The surface covered by this binder lay on a DUF302 domain-containing protein from Bacillaceae. It spanned strands, helices and loops, with aromatic and aliphatic side chains interspersed with charged ones.

Target sequence: MYHYTKSTTKSEQEVIESLEKAIKENEFGLLWKFEIHKKLEEKGLPYNQNITVFEVCNPKAASNVLEIDPMVSYFLPCKIVVIADDNEVKVGFVKPSVLIGLTENDKMDELVATIEAKLVNTIDQAIK

The starting design was a three-helix minibinder of 65 residues: NNGEELSEEELEEDFRLMMDMMSAILAGALPATPEFMRLMEDIARRNPEARRAFELFLRIMRRLQ

Every structure and outcome here came from a computational prediction of the interface, not from a laboratory measurement. Each variant was made from the best design so far, called the baseline, and compared with it.

The binder bearing Leu17Ile was predicted to underperform the baseline. In helix 1, Leu17 had rested against the target's Phe34, Lys39 and Lys43; with isoleucine, the binder could not be placed reliably. Isoleucine is the same size but branches nearer the backbone, so shape or helix preference may have mattered.

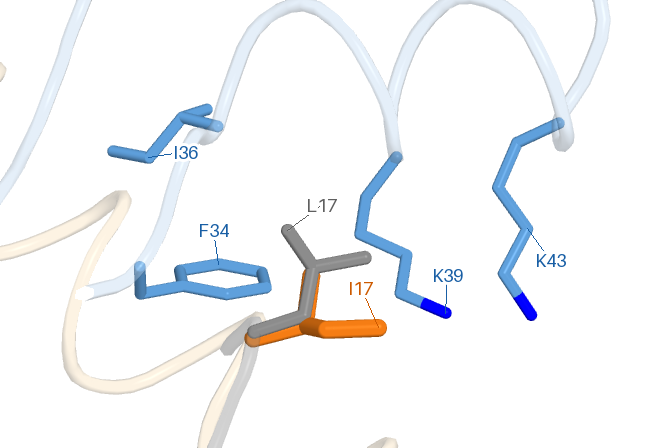
Leu17Ile, with the old side chain in gray, the new one in orange, and target residues Phe34, Ile36, Lys39 and Lys43 in blue. Here and below, any dashes link polar atoms that lie close in one sampled model; a bond that most other predictions lack is treated as absent in the text.

The Asp14Gln variant was predicted to bind worse. Asp14, in helix 1, had formed a salt bridge with the target's Lys43, and the variant's position on the target was uncertain. A neutral amide cannot supply that charge pairing, which plausibly explained the loss.

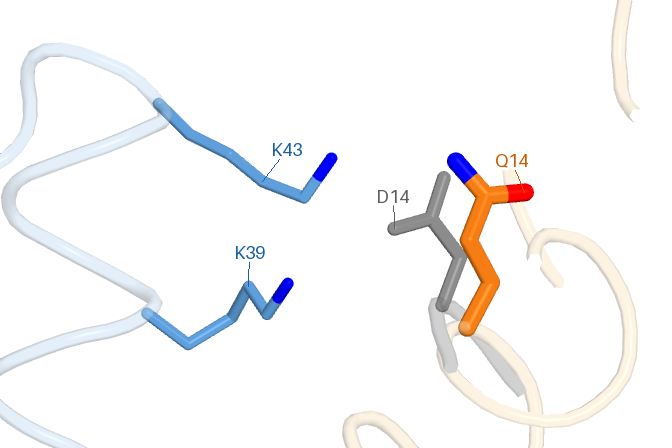
Asp14Gln beside target residues Lys39 and Lys43.

The Ala29Phe + Pro31Ala + Glu49Ser variant was modelled as a weaker binder. In the binder's loop, Ala29 had touched target Ile83 and Pro31 target Tyr47, while Glu49 in helix 3 had grazed target Tyr74. No dependable complex emerged. Crowding or loosening of the loop was possible, but no single mutation could be blamed.

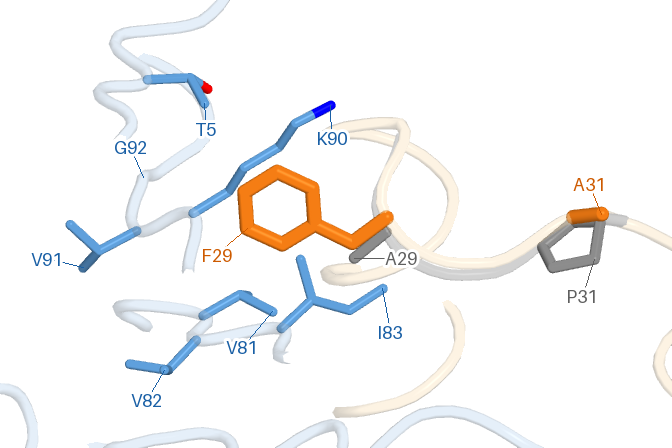
Ala29Phe and Pro31Ala, with target residues including Val81, Ile83 and Val91.

The binder bearing Asp20Ala outperformed the baseline in the prediction and replaced it. Asp20, in helix 1, had lain against the target's Phe34, Ile36 and Val53, close to its negatively charged Glu55. Alanine kept the hydrophobic contacts without the charge. The gain probably came from relieving repulsion and no longer pressing a carboxylate against a nonpolar surface.

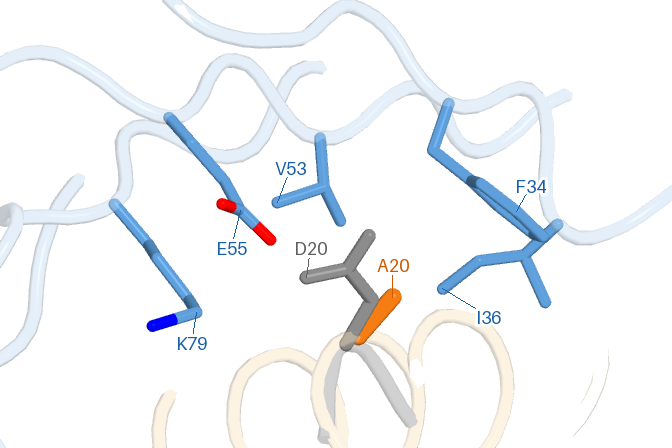
Asp20Ala among target residues Phe34, Ile36, Val53, Glu55 and Lys79.

The Leu39Arg variant was computed to bind far worse. Leu39, in helix 2, had leaned on the target's Lys43 and Leu45, and the variant found no convincing placement. Arginine likely suited neither the positive lysine nor the nonpolar leucine.

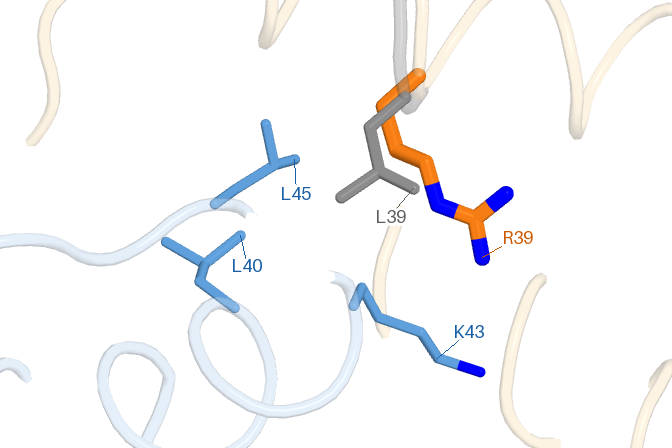
Leu39Arg near target residues Leu40, Lys43 and Leu45.

The Leu26Trp + Arg52Lys + Ile60Arg variant was predicted to be a far weaker binder. Leu26 had made a backbone hydrogen bond to target Tyr2, Arg52 had skimmed target Tyr74, and Ile60 in helix 3 had nestled against target Phe75, Leu99 and Leu102. The new arrangement was unresolved. A charge in that hydrophobic patch was one suspect, and tryptophan's bulk another.

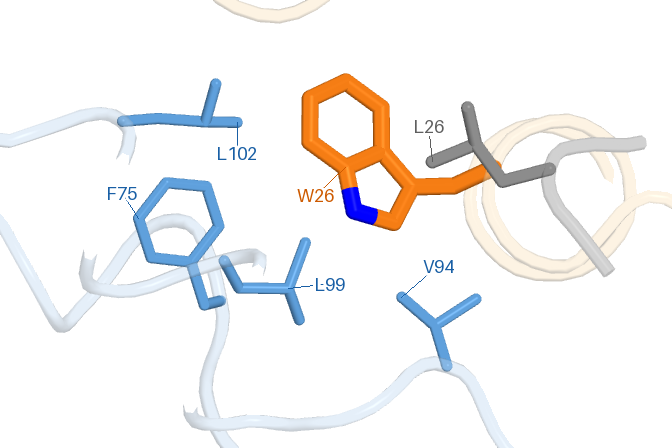
Leu26Trp with target residues Phe75, Val94, Leu99 and Leu102.

The binder bearing Leu30Met + Arg52Glu + Leu64Gln fell far below the baseline in the prediction. In the loop, Met30 kept the target's Tyr47 and Ile51 and added its Ile36. Glu52 brushed target Met71 instead of Tyr74, and Gln64 stayed on target Tyr2. Elsewhere, binder Arg16 lost target Phe34 and binder Ile60 lost target Leu99. These modest shifts did not clearly explain so large a drop.

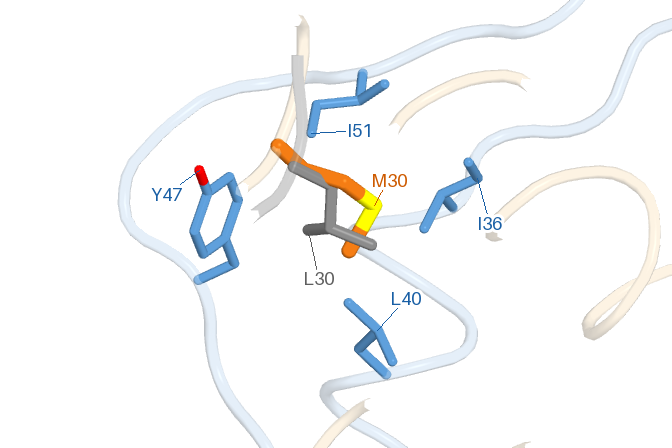
Leu30Met with target residues Ile36, Leu40, Tyr47 and Ile51.

The Leu56Phe variant was expected to bind about as well as the baseline and was not kept. In helix 3, leucine had touched the target's Tyr74 and Phe75, whereas phenylalanine touched only Phe75. The ring seemed tolerated but brought no advantage.

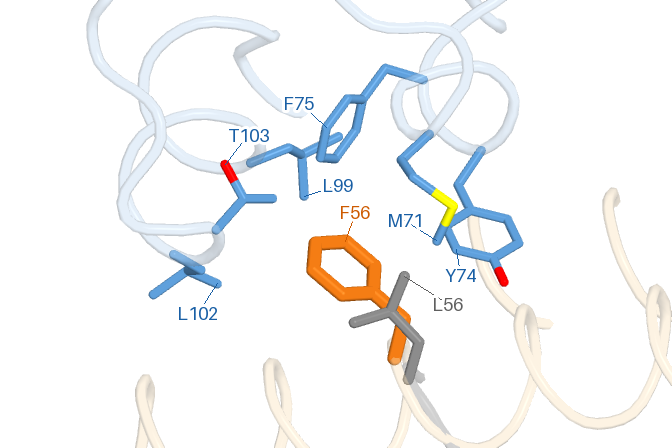
Leu56Phe with target residues including Tyr74, Phe75 and Leu99.

The Ser23Arg + Ala27Val + Glu49Arg variant was much like the baseline in predicted binding and was also set aside. Ser23 had touched target Lys79; arginine added target Val94 and a hydrogen bond to the backbone of target Phe75, but put like charges together. Val27 turned glancing contacts into packing against the target's Val81, Phe93 and Val94, while position 49 still only grazed its Tyr74. The binder's loop gained contacts as helix 3 lost some, so gains and costs may have cancelled.

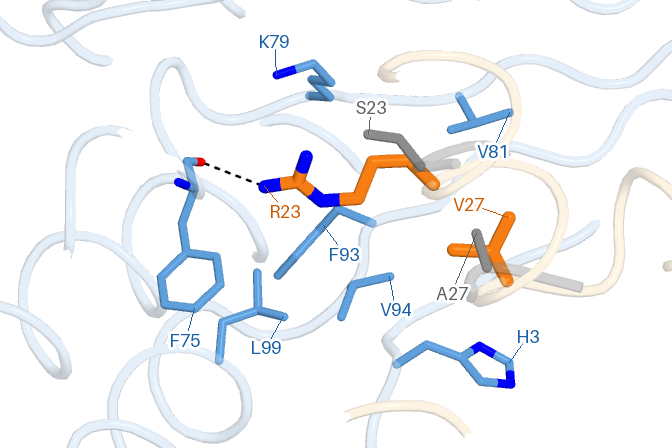
Ser23Arg and Ala27Val with target residues including Phe75, Lys79, Val81 and Val94.

The binder bearing Glu13Gln + Leu17Tyr + Phe36Leu was predicted to underperform by a wide margin. Gln13 reduced a salt bridge with target Lys39 to a hydrogen bond, although binder Asp14 gained a bridge to that lysine. Tyr17 traded target Lys43 for target Ile36, which binder Ala20 lost. In helix 2, Phe36 had covered the target's Leu40, Leu45 and Tyr47, but leucine scarcely reached the first two. That lost packing may have contributed.

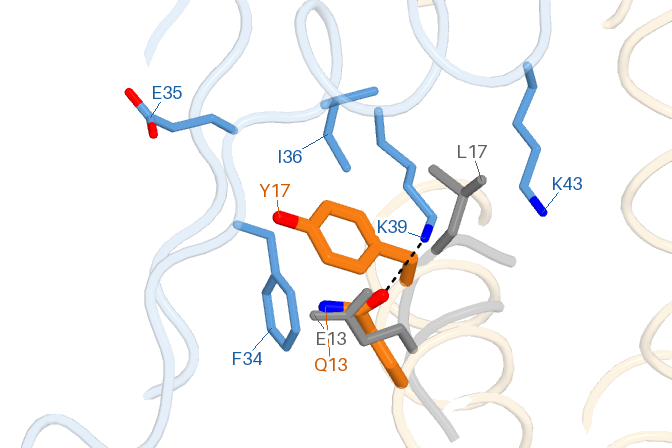
Leu17Tyr and Glu13Gln with target residues including Phe34, Ile36, Lys39 and Lys43.

The Asp14Trp + Ala24Lys + Arg52Tyr variant was modelled to bind far worse. Asp14 had paired with target Lys43, Ala24 had sat just within reach of target Ile36, Ile51 and Val81, and Arg52 had lightly touched target Tyr74. With no trustworthy structure, the missing negative charge and a lysine facing nonpolar groups remained only plausible causes.

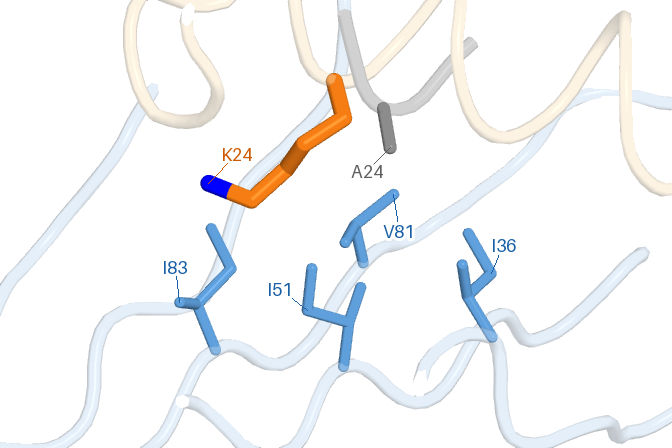
Ala24Lys with target residues Ile36, Ile51, Val81 and Ile83.

The Arg16Lys variant was a stronger predicted binder and became the baseline, retaining Asp20Ala. Like arginine, lysine lay against the target's Trp32 and Phe34. Binder Ala20 now also reached target Trp32, and binder Arg59 reached target Met71. The slimmer side chain may have let helix 1 settle more closely.

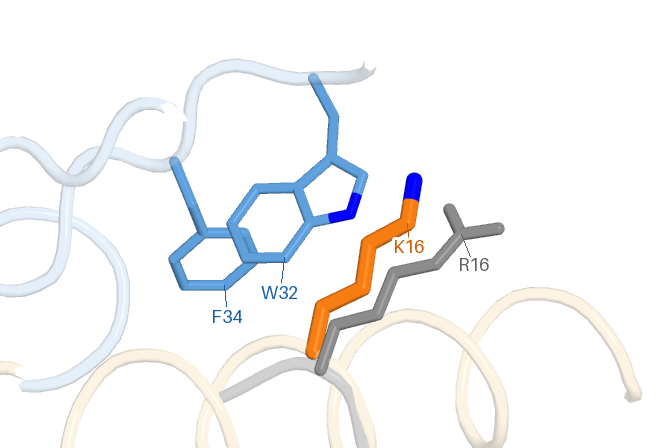
Arg16Lys beside target residues Trp32 and Phe34.

The binder bearing Leu64Glu was computed to underperform this baseline. Near the end of helix 3, glutamate kept leucine's contact with target Tyr2 and added a hydrogen bond to it. However, binder Leu26 lost its backbone hydrogen bond to the same tyrosine, and binder Arg59 left target Met71. The new bond apparently did not repay those losses.

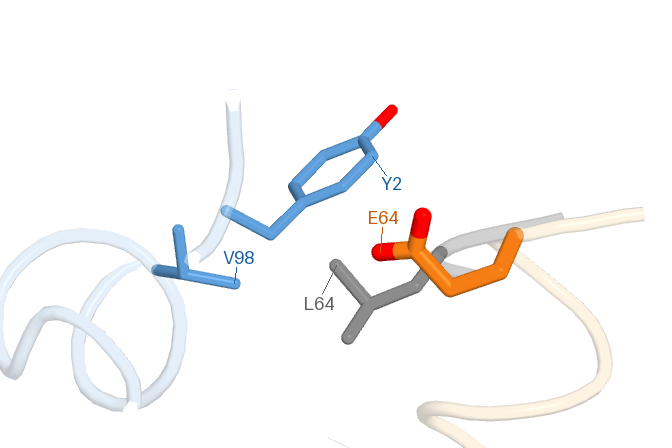
Leu64Glu near target residues Tyr2 and Val98.

The Asn2Pro + Phe36Tyr + Arg63Lys variant was predicted to bind better, and all three mutations were carried forward. Tyr36 kept the target's Leu40 and Leu45, gave up packing on its Tyr47, and hydrogen-bonded to the backbone of its Leu45 and Pro46. Lys63 still touched target Leu102 but lacked arginine's hydrogen bond to that backbone, and binder position 2 made no lasting contact either way. Binder Ala27 gained target Val81, and binder Ala29 a backbone hydrogen bond to target Tyr47. Tyrosine's hydroxyl offered an attractive explanation, though no variant isolated it.

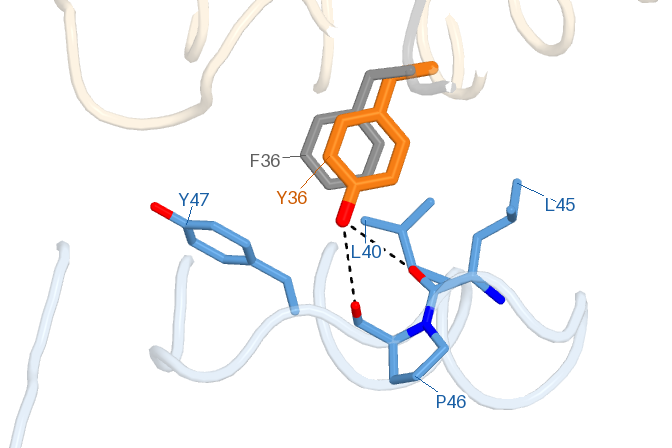
Phe36Tyr with target residues Leu40, Leu45, Pro46 and Tyr47.

The Leu17Ala variant was a weaker binder in the prediction. Alanine kept the target's Phe34 and Lys39 but no longer reached its Lys43, and the salt bridge from binder Asp14 moved from Lys43 to Lys39. Together with the isoleucine result, this suggested that both leucine's reach and its shape mattered.

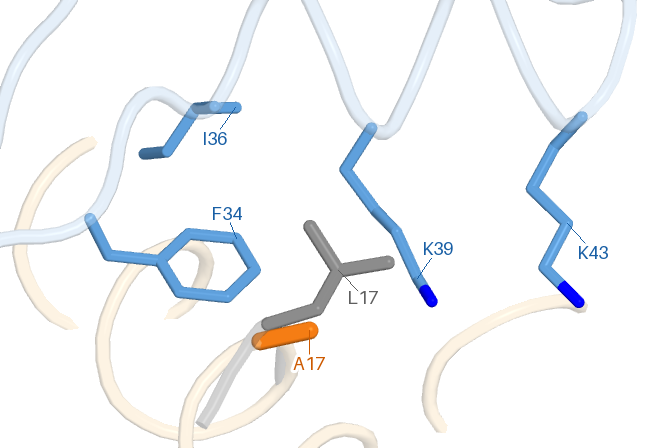
Leu17Ala with target residues Phe34, Ile36, Lys39 and Lys43.

The binder bearing Glu13Asp + Tyr36Ile + Glu49Leu was predicted to underperform greatly. Asp13 formed a salt bridge with target Lys39, which Glu13 had merely touched in this baseline. Isoleucine kept only target Leu40, losing Leu45 and the backbone hydrogen bonds, and Leu49 left target Tyr74. Binder Met21 and Ala53 also lost contacts. As with Phe36Leu, removing the ring accompanied a large drop, but again alongside other mutations.

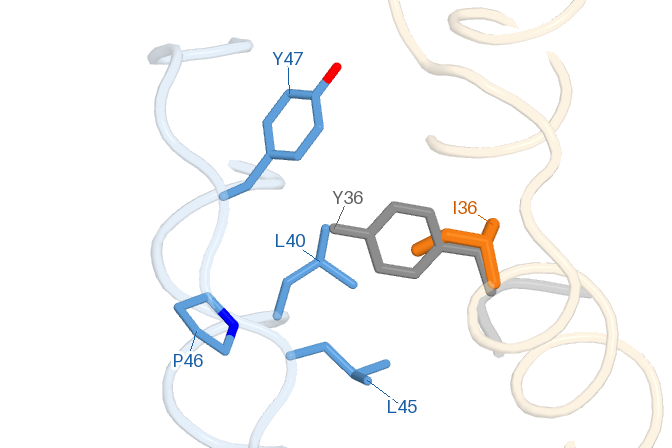
Tyr36Ile with target residues Leu40, Leu45, Pro46 and Tyr47.

The best design overall, predicted to bind far better than the start, carried Asn2Pro + Arg16Lys + Asp20Ala + Phe36Tyr + Arg63Lys: NPGEELSEEELEEDFKLMMAMMSAILAGALPATPEYMRLMEDIARRNPEARRAFELFLRIMRKLQ

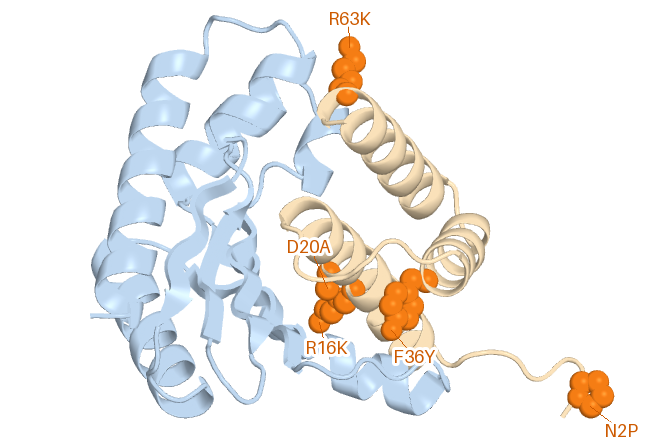
The final complex, with the target in pale blue, the binder in pale orange, and side chains that differ from the start as orange spheres.

In the binder's helix 1, the predictions favored a small, uncharged alanine at 20 over target Phe34, Ile36 and Val53, and lysine at 16 against target Trp32 and Phe34. They also favored leucine at 17 and an acidic residue at 14 for target Lys43. In helix 2, they favored leucine at 39 and, less certainly, an aromatic ring at 36, with tyrosine able to bond to the target's loop backbone. In helix 3, the best design kept hydrophobic residues at 56 and 60 against the target's Phe75 patch, and leucine at 64 against its Tyr2.

The predictions argued against an acid near target Glu55, a positive charge at binder position 39 and, tentatively, charges at binder positions 24 and 60. Extra contacts alone were no guarantee of improvement, particularly when established ones were lost in exchange.